Side-chain swaps in a nanobody against a KilA-N domain-containing protein

Target, a KilA-N domain-containing protein from Megamimivirinae: MNKIHNKIYPKDDIRNIIAENINDRYGYGTLSSHKVVLMKENGYVNISNILQKNKKNFNDWLKESKELIDGIEKIYGVPKNKQYFNIRDKNKDINGLYIYPNLAILIIMWCDINYSLKVSKIINC

Starting nanobody (numbered sequentially, not by an antibody scheme): QVQLVESGGGLVQAGGSLRLSCAASGSISGALFVGWYRQAPGKQRELVAAILLLGLIFYADSVKGRFTLSRDNAKNTVYLQMNSLKPEDTAVYYCNVYLNNKYWGQGTQVTVSS

Here is the predicted structure of the unmutated complex.
Amino acid sequence: MNKIHNKIYPKDDIRNIIAENINDRYGYGTLSSHKVVLMKENGYVNISNILQKNKKNFNDWLKESKELIDGIEKIYGVPKNKQYFNIRDKNKDINGLYIYPNLAILIIMWCDINYSLKVSKIINC
Amino acid sequence: QVQLVESGGGLVQAGGSLRLSCAASGSISGALFVGWYRQAPGKQRELVAAILLLGLIFYADSVKGRFTLSRDNAKNTVYLQMNSLKPEDTAVYYCNVYLNNKYWGQGTQVTVSS
Repeated sequence: MNKIHNKIYPKDDIRNIIAENINDRYGYGTLSSHKVVLMKENGYVNISNILQKNKKNFNDWLKESKELIDGIEKIYGVPKNKQYFNIRDKNKDINGLYIYPNLAILIIMWCDINYSLKVSKIINC
Repeated sequence: QVQLVESGGGLVQAGGSLRLSCAASGSISGALFVGWYRQAPGKQRELVAAILLLGLIFYADSVKGRFTLSRDNAKNTVYLQMNSLKPEDTAVYYCNVYLNNKYWGQGTQVTVSS
């Protein structure tokens, strides 16, 4: 199905930002001022273009983010090896590194204002 | 365009409490980041507490267990409850919101006397 309205997402779900389909599995949305590709299945966000445009290296972010990765696993039950992964696709907009929605927000902030959160604790409200 | 107005700062003795408020002129429910920073004289601005779009809350190590961040979506207001205040908490506190752009309040002074 290639329709945006084929599924109603929960109110706070990041996939509600999808405004244009690419195909049945991927769509475009806007986070802040950034056009991003999202997976419709799980809401993961392709961060390759924003990283490249801002000359940022994902591994540099990972070095500072161990506690965040651990926290996402603890709070949401997402294994560390499933919080980010590469997708290979013939469509260049789809191709790239995808990351769990909450972490994508932090990547955008890191890219936009060179902000690195040094946090000792993650508390889900 | 969103305007942010902080209130609730002031002078308090060590061990005391203050509650900061940040009132937004429009909806902030879609913001990527809503939070508080502080800057003491001669120091770099630091994050104190924040709520992300998807509900994650962060606290700086220096305030954990003492400060509580909350929000009232109906009032478009964010609160920072500061308990067990220390002289080291003395700073100008700034409300910060990321929507499609970065918005800051004017800052509110918090002074903790020993």

All structures and effects described here are computed predictions, and none was checked at the bench.

1. L52M+L53I greatly reduced predicted binding relative to the starting nanobody, which remained the parent. Both CDR2 leucines had rested against a target helix, L52 on I105 and L106, and L53 on I105. The mutant could not be placed reliably on the target. Since both swaps kept the side chains hydrophobic, shape may have been the problem: methionine is more flexible than leucine, and isoleucine branches closer to the backbone.

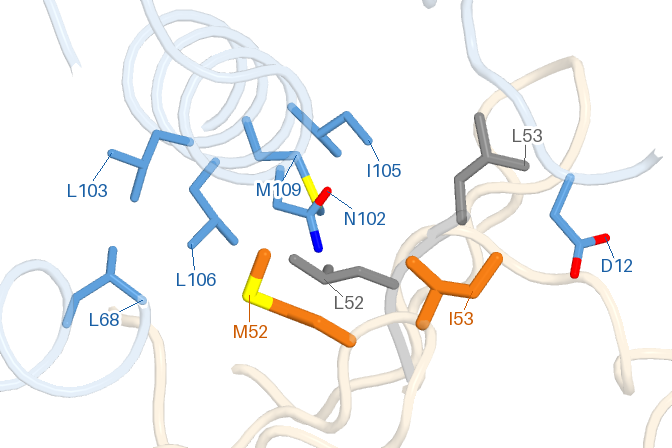
L52M+L53I near target N102, I105, L106 and M109, with old side chains in gray, new ones in orange and target residues in blue. The close-ups each come from a single predicted structure, whose polar contacts are dashed; some don't hold up in repeat predictions, and the text doesn't count them.

2. G55S+Y59W was predicted to be harmful. In the parent's CDR2, G55 only grazed the target's C-terminal I123, N124 and C125, while Y59 lay against I123. Both swaps added bulk along this stretch and may have crowded it, but there was no dependable model of the mutant complex to confirm that.

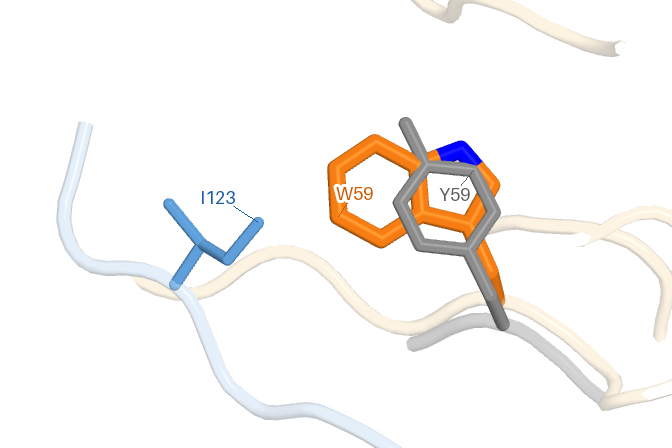
The Y59W swap beside target I123.

3. With L52Y+G55R, predicted binding was reduced as well. A large aromatic ring replaced the leucine on target I105 and L106, and a long, charged side chain replaced the glycine by the target's C terminus. Either could have been hard to accommodate, though the mutant's position on the target was too uncertain to tell.

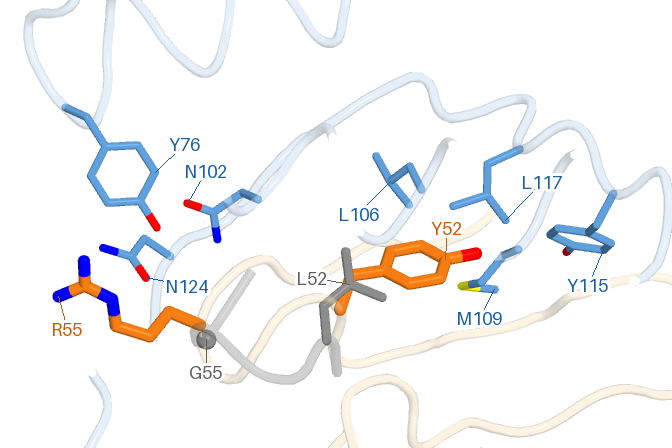
L52Y+G55R shown with target Y76, N102, L106, M109 and N124.

4. L53I alone reduced predicted binding. The parent's leucine had leaned on target I105, and with its isomer no trustworthy binding arrangement emerged, so contacts could not explain the loss. The penalty was smaller than in mutant 1, suggesting that L52M had added damage of its own there.

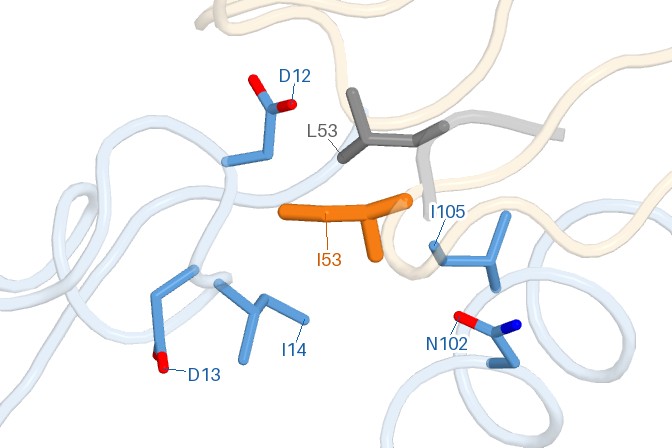
L53I among target D12, I14, N102 and I105.

5. L32N+I57Q was harmful in the prediction. In CDR1, L32 had touched target L31 and S32, while I57 in CDR2 had paired its backbone with target I123 and rested on C125. Trading both hydrophobic side chains for polar amides plausibly weakened this packing, although the new contacts could not be assigned.

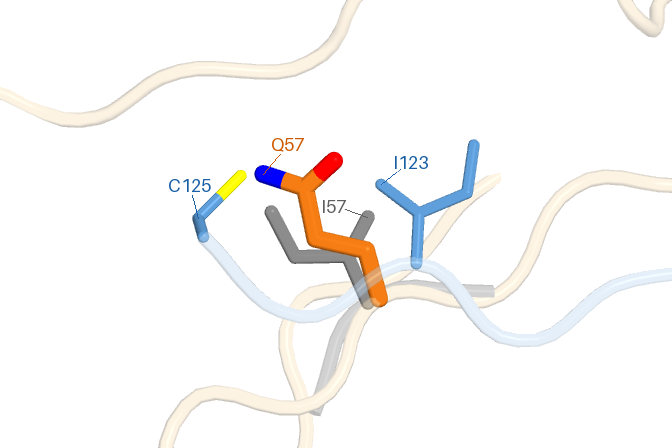
I57Q alongside target I123 and C125.

6. L32A+F33R sharply reduced predicted binding, leaving the starting sequence as the parent. Alanine removed most of the side chain that had reached target L31 and S32, and arginine put a charge where the CDR1 phenylalanine had covered target M109. Lost hydrophobic contact was a reasonable explanation, but no reliable complex was obtained, and the two swaps could not be judged separately.

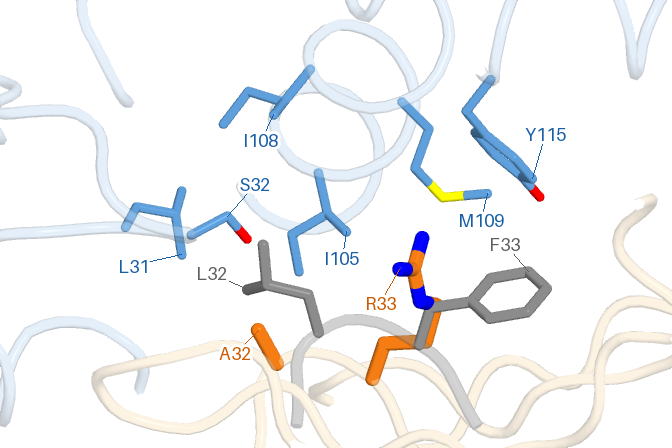
L32A+F33R near target L31, S32, I105 and M109.

7. L54R greatly improved predicted binding, and this mutant became the parent. The CDR2 leucine had sat among target I14, P101, N102 and I105. Arginine instead lay against target Y76, with a backbone hydrogen bond to that residue and a hydrogen bond to target Y100. Its long stem and flat, hydrogen-bonding tip probably suited these tyrosines.
The whole nanobody also shifted, so the gain may not have been purely local. Binder F33 reached target L106, and framework residues Y37 and Q44 reached target M109 and S116, respectively. Meanwhile, binder L32 let go of target S32, and binder L52 of target I105.

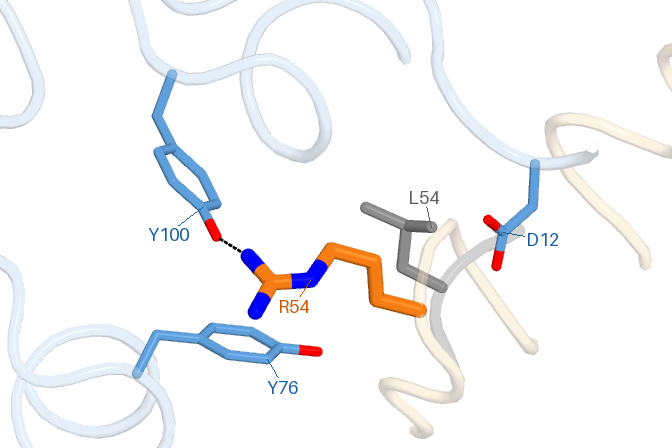
L54R with target D12, Y76 and Y100.

8. R54Y+K102S was predicted to be very harmful and was dropped. The tyrosine settled on target D12, D13, I14 and I105, giving up the arginine's links to target Y76 and Y100. In CDR3, K102 had touched target S32 and formed a salt bridge with D112, whereas serine found no lasting partner. The contacts recently gained by binder F33, Y37 and Q44 vanished too, and new ones with target S32 and Y115 apparently did not compensate. Either swap could have driven the loss.

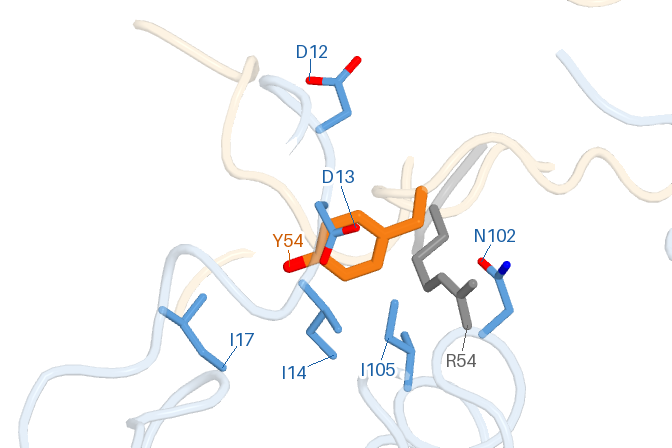
R54Y near target D12, D13, I14 and I105.

9. For I57F+F58W, predicted binding was strongly reduced. The parent's I57 ran along target I123 and C125, and its CDR2 neighbor F58 sat in a hydrophobic patch of target L106, L117 and V119. Enlarging both may have disturbed the backbone pairing with I123, but this remained a guess because the mutant had no well-defined placement.

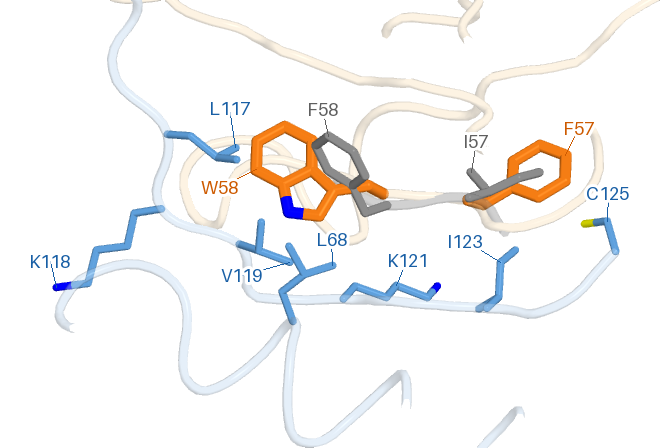
I57F+F58W shown with target L68, L117, V119, I123 and C125.

10. G30E+G55N caused a large reduction in predicted binding. G30 in CDR1 had merely brushed target K11, and glutamate made no stable contact despite the opposite charge. G55 had formed a backbone-to-backbone hydrogen bond with target C125, whereas asparagine only skimmed I123 and N124. Binder F33 also lost target L106, and framework Q44 and R45 lost target S116. Position 55 was the likelier culprit, since glycine permits a very close backbone approach, though it was never changed alone.

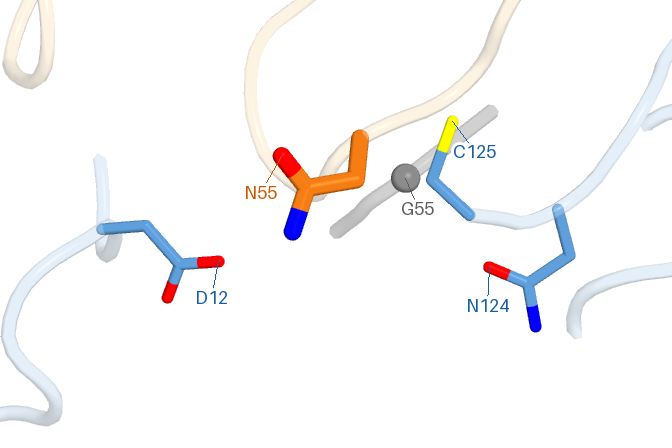
G55N beside target D12, N124 and C125.

11. R54N by itself was predicted to be highly harmful. Asparagine made only glancing contact with target D12, Y76, N102 and N124, and the hydrogen bonds to target Y76 and Y100 were gone. Polarity alone therefore seemed insufficient here, and arginine's reach, perhaps together with its charge, appeared to matter.

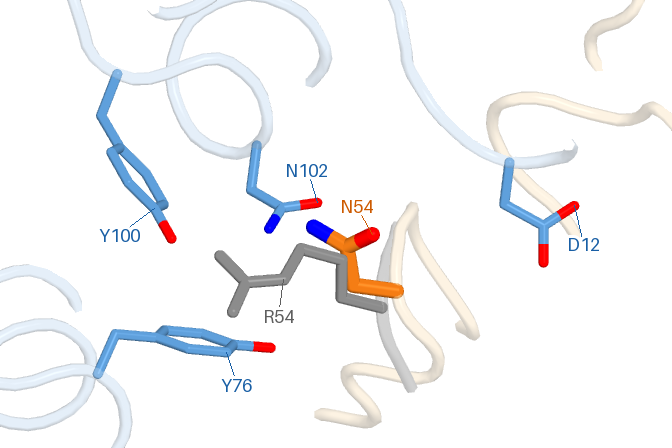
R54N among target D12, Y76, Y100 and N102.

12. G30N+F58L improved predicted binding, and both swaps joined L54R in the parent. Asparagine stayed at the fringe of target K11, just as glycine had. Leucine at 58 kept target L106 but gave up L117 and V119, while binder L52 regained target I105. The smaller side chain may have let CDR2 settle better against the helix, but the contacts did not clearly account for the gain, and neither swap was isolated.

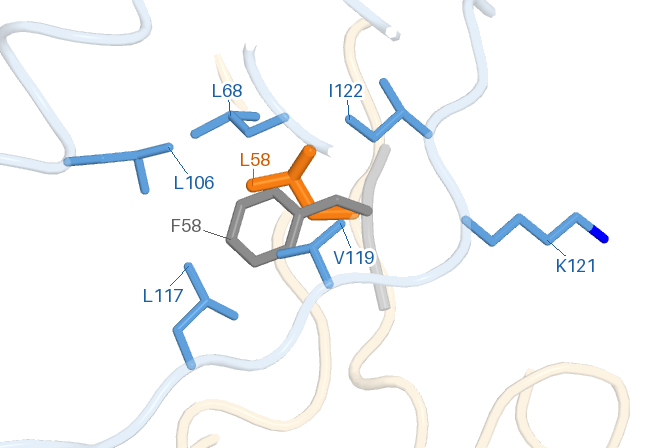
F58L with target L68, L106, L117, V119 and I122.

13. L53I+N100R left predicted binding essentially unchanged and was not carried forward. Isoleucine kept the leucine's contacts with target D12 and I105 and its backbone hydrogen bond to N102, while trading packing on I14 for P101 and N102. In CDR3, arginine preserved the backbone pairing with target S32, touched I17 and hydrogen-bonded to the backbone of N16. Binder Q44 gained a hydrogen bond to target N114, but binder K102 stopped packing against target D112. Because L53I alone had hurt in mutant 4, either N100R offset its cost or the newer parent tolerated it better.

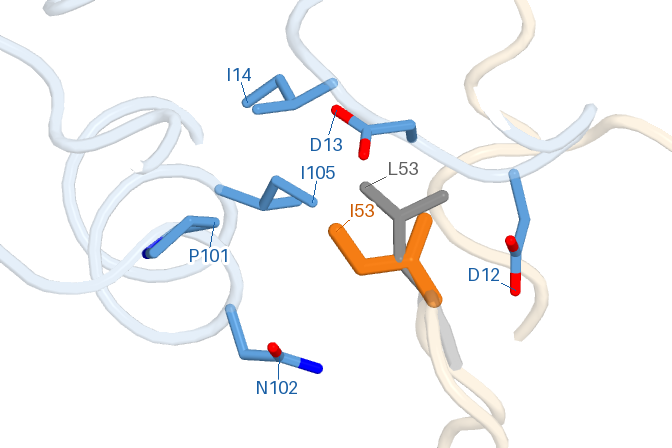
L53I near target D12, I14, P101, N102 and I105.

14. I57M was predicted to be harmless but brought no real gain, so the parent kept isoleucine. Methionine reproduced both the backbone hydrogen bonding with target I123 and the packing against I123 and C125. Backbone pairing does not require one particular side chain, which probably explained why a hydrophobic residue of similar size could stand in.

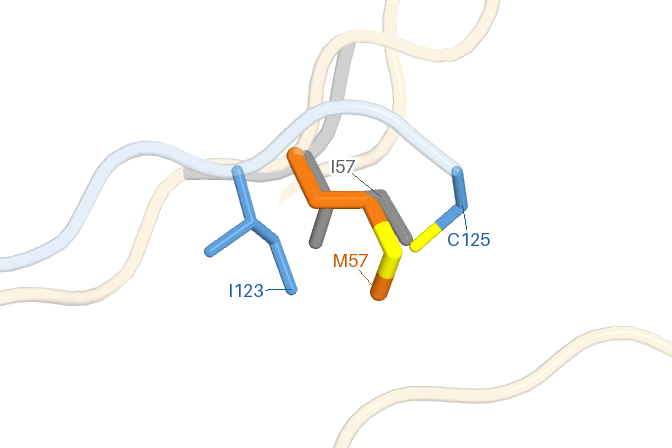
I57M alongside target I123 and C125.

15. Predicted binding was greatly reduced by L53H. Histidine held on to target D12 and N102, even adding a hydrogen bond to the D12 backbone, but it lost the leucine's hydrophobic contacts with target I14 and I105. Its neighbors suffered too: L52 came away from target I105, and R54 lost its backbone hydrogen bond to target Y76. The polar ring seemed a poor substitute for aliphatic packing in this part of CDR2.

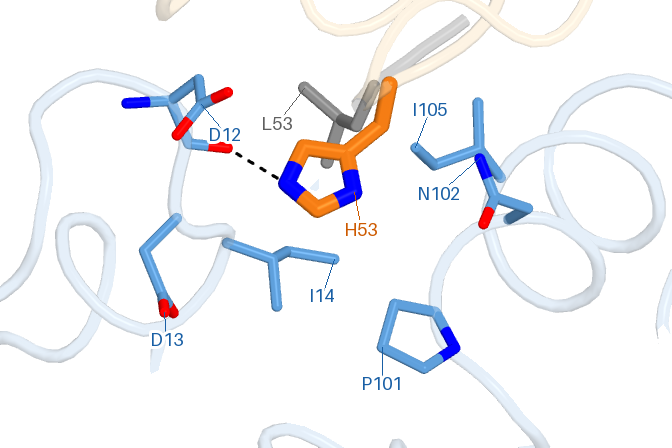
L53H among target D12, I14, N102 and I105.

16. Y59Q+Y98I was predicted to be helpful, and both swaps entered the parent. Glutamine kept the backbone pairing with target K121, though not the tyrosine's packing there or its bond to S120. In CDR3, Y98 had touched target L31, S32, I105 and M109 and hydrogen-bonded to the S32 backbone, while isoleucine retained only the packing on S32 and M109.
The gains appeared elsewhere. Binder L99 paired its backbone with target S32, binder L32 reached target I17, and binder L58 reached target L68, although binder F33 lost target M109 and binder K102 lost target S32. Removing the bulky rings may have allowed a closer overall fit, with each swap's share unknown.

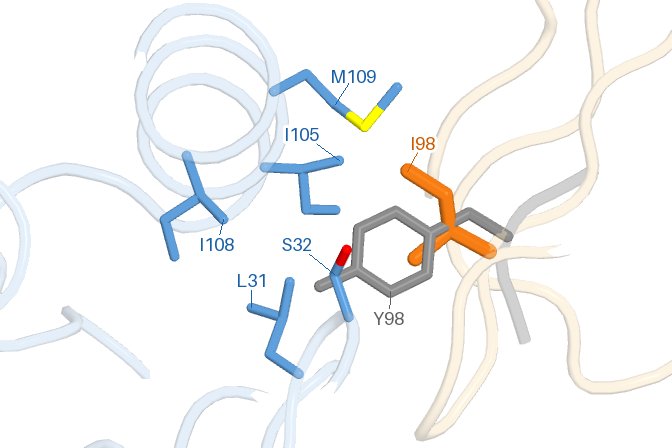
Y98I near target L31, S32, I105 and M109.

17. I98P severely reduced predicted binding and was discarded. Proline still touched target M109 and made a backbone hydrogen bond to S32. However, binder L99 and N100 both lost their backbone pairing with target S32, and N100 also left target T30. Proline's constrained backbone probably bent CDR3 out of alignment, a cost that the restored contact between binder F33 and target M109 did not cover.

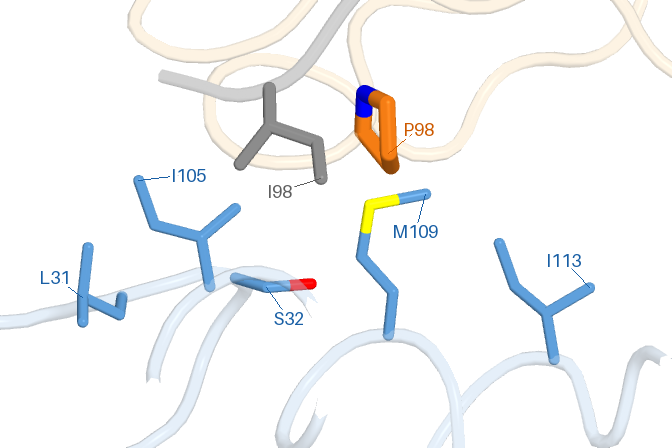
I98P with target L31, S32, M109 and I113.

The best design overall was mutant 16, carrying G30N+L54R+F58L+Y59Q+Y98I. Its predicted binding was greatly improved over the start, and its interface was modelled with confidence.

Its sequence: QVQLVESGGGLVQAGGSLRLSCAASGSISNALFVGWYRQAPGKQRELVAAILLRGLILQADSVKGRFTLSRDNAKNTVYLQMNSLKPEDTAVYYCNVILNNKYWGQGTQVTVSS

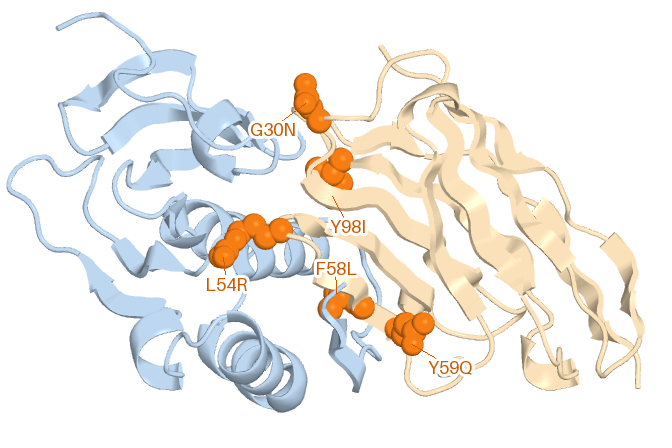
The whole final complex, with the target in pale blue, the binder in pale orange and side chains that differ from the start as orange spheres.

For this target, the predictions favored an interface built around CDR2. The clearest preference was for arginine at binder position 54, which in the final model lay on target Y76 and made backbone hydrogen bonds to D12 and Y76. Leucine and asparagine were much poorer there. Leucines at 52, 53 and 58 covered the hydrophobic surface around target I105 and L106, while binder G55, I57 and Q59 paired their backbones with target C125, I123 and K121. Position 57 accepted either isoleucine or methionine.

Outside CDR2, the favored design kept hydrophobic L32 and F33 in CDR1 and set framework Y37, L47 and W104 against the patch formed by target M109, I113 and Y115. Its CDR3 combined a compact I98, backbone pairing from L99 and N100 to the target loop at S32, and a salt bridge from K102 to target D112.

The predictions argued most directly against histidine at 53, a short polar residue at 54 and proline at 98. They also disfavored replacing L52, G55 or K102, putting larger aromatics at 57 and 58, and making 32 or 33 polar, although those warnings came only from paired swaps.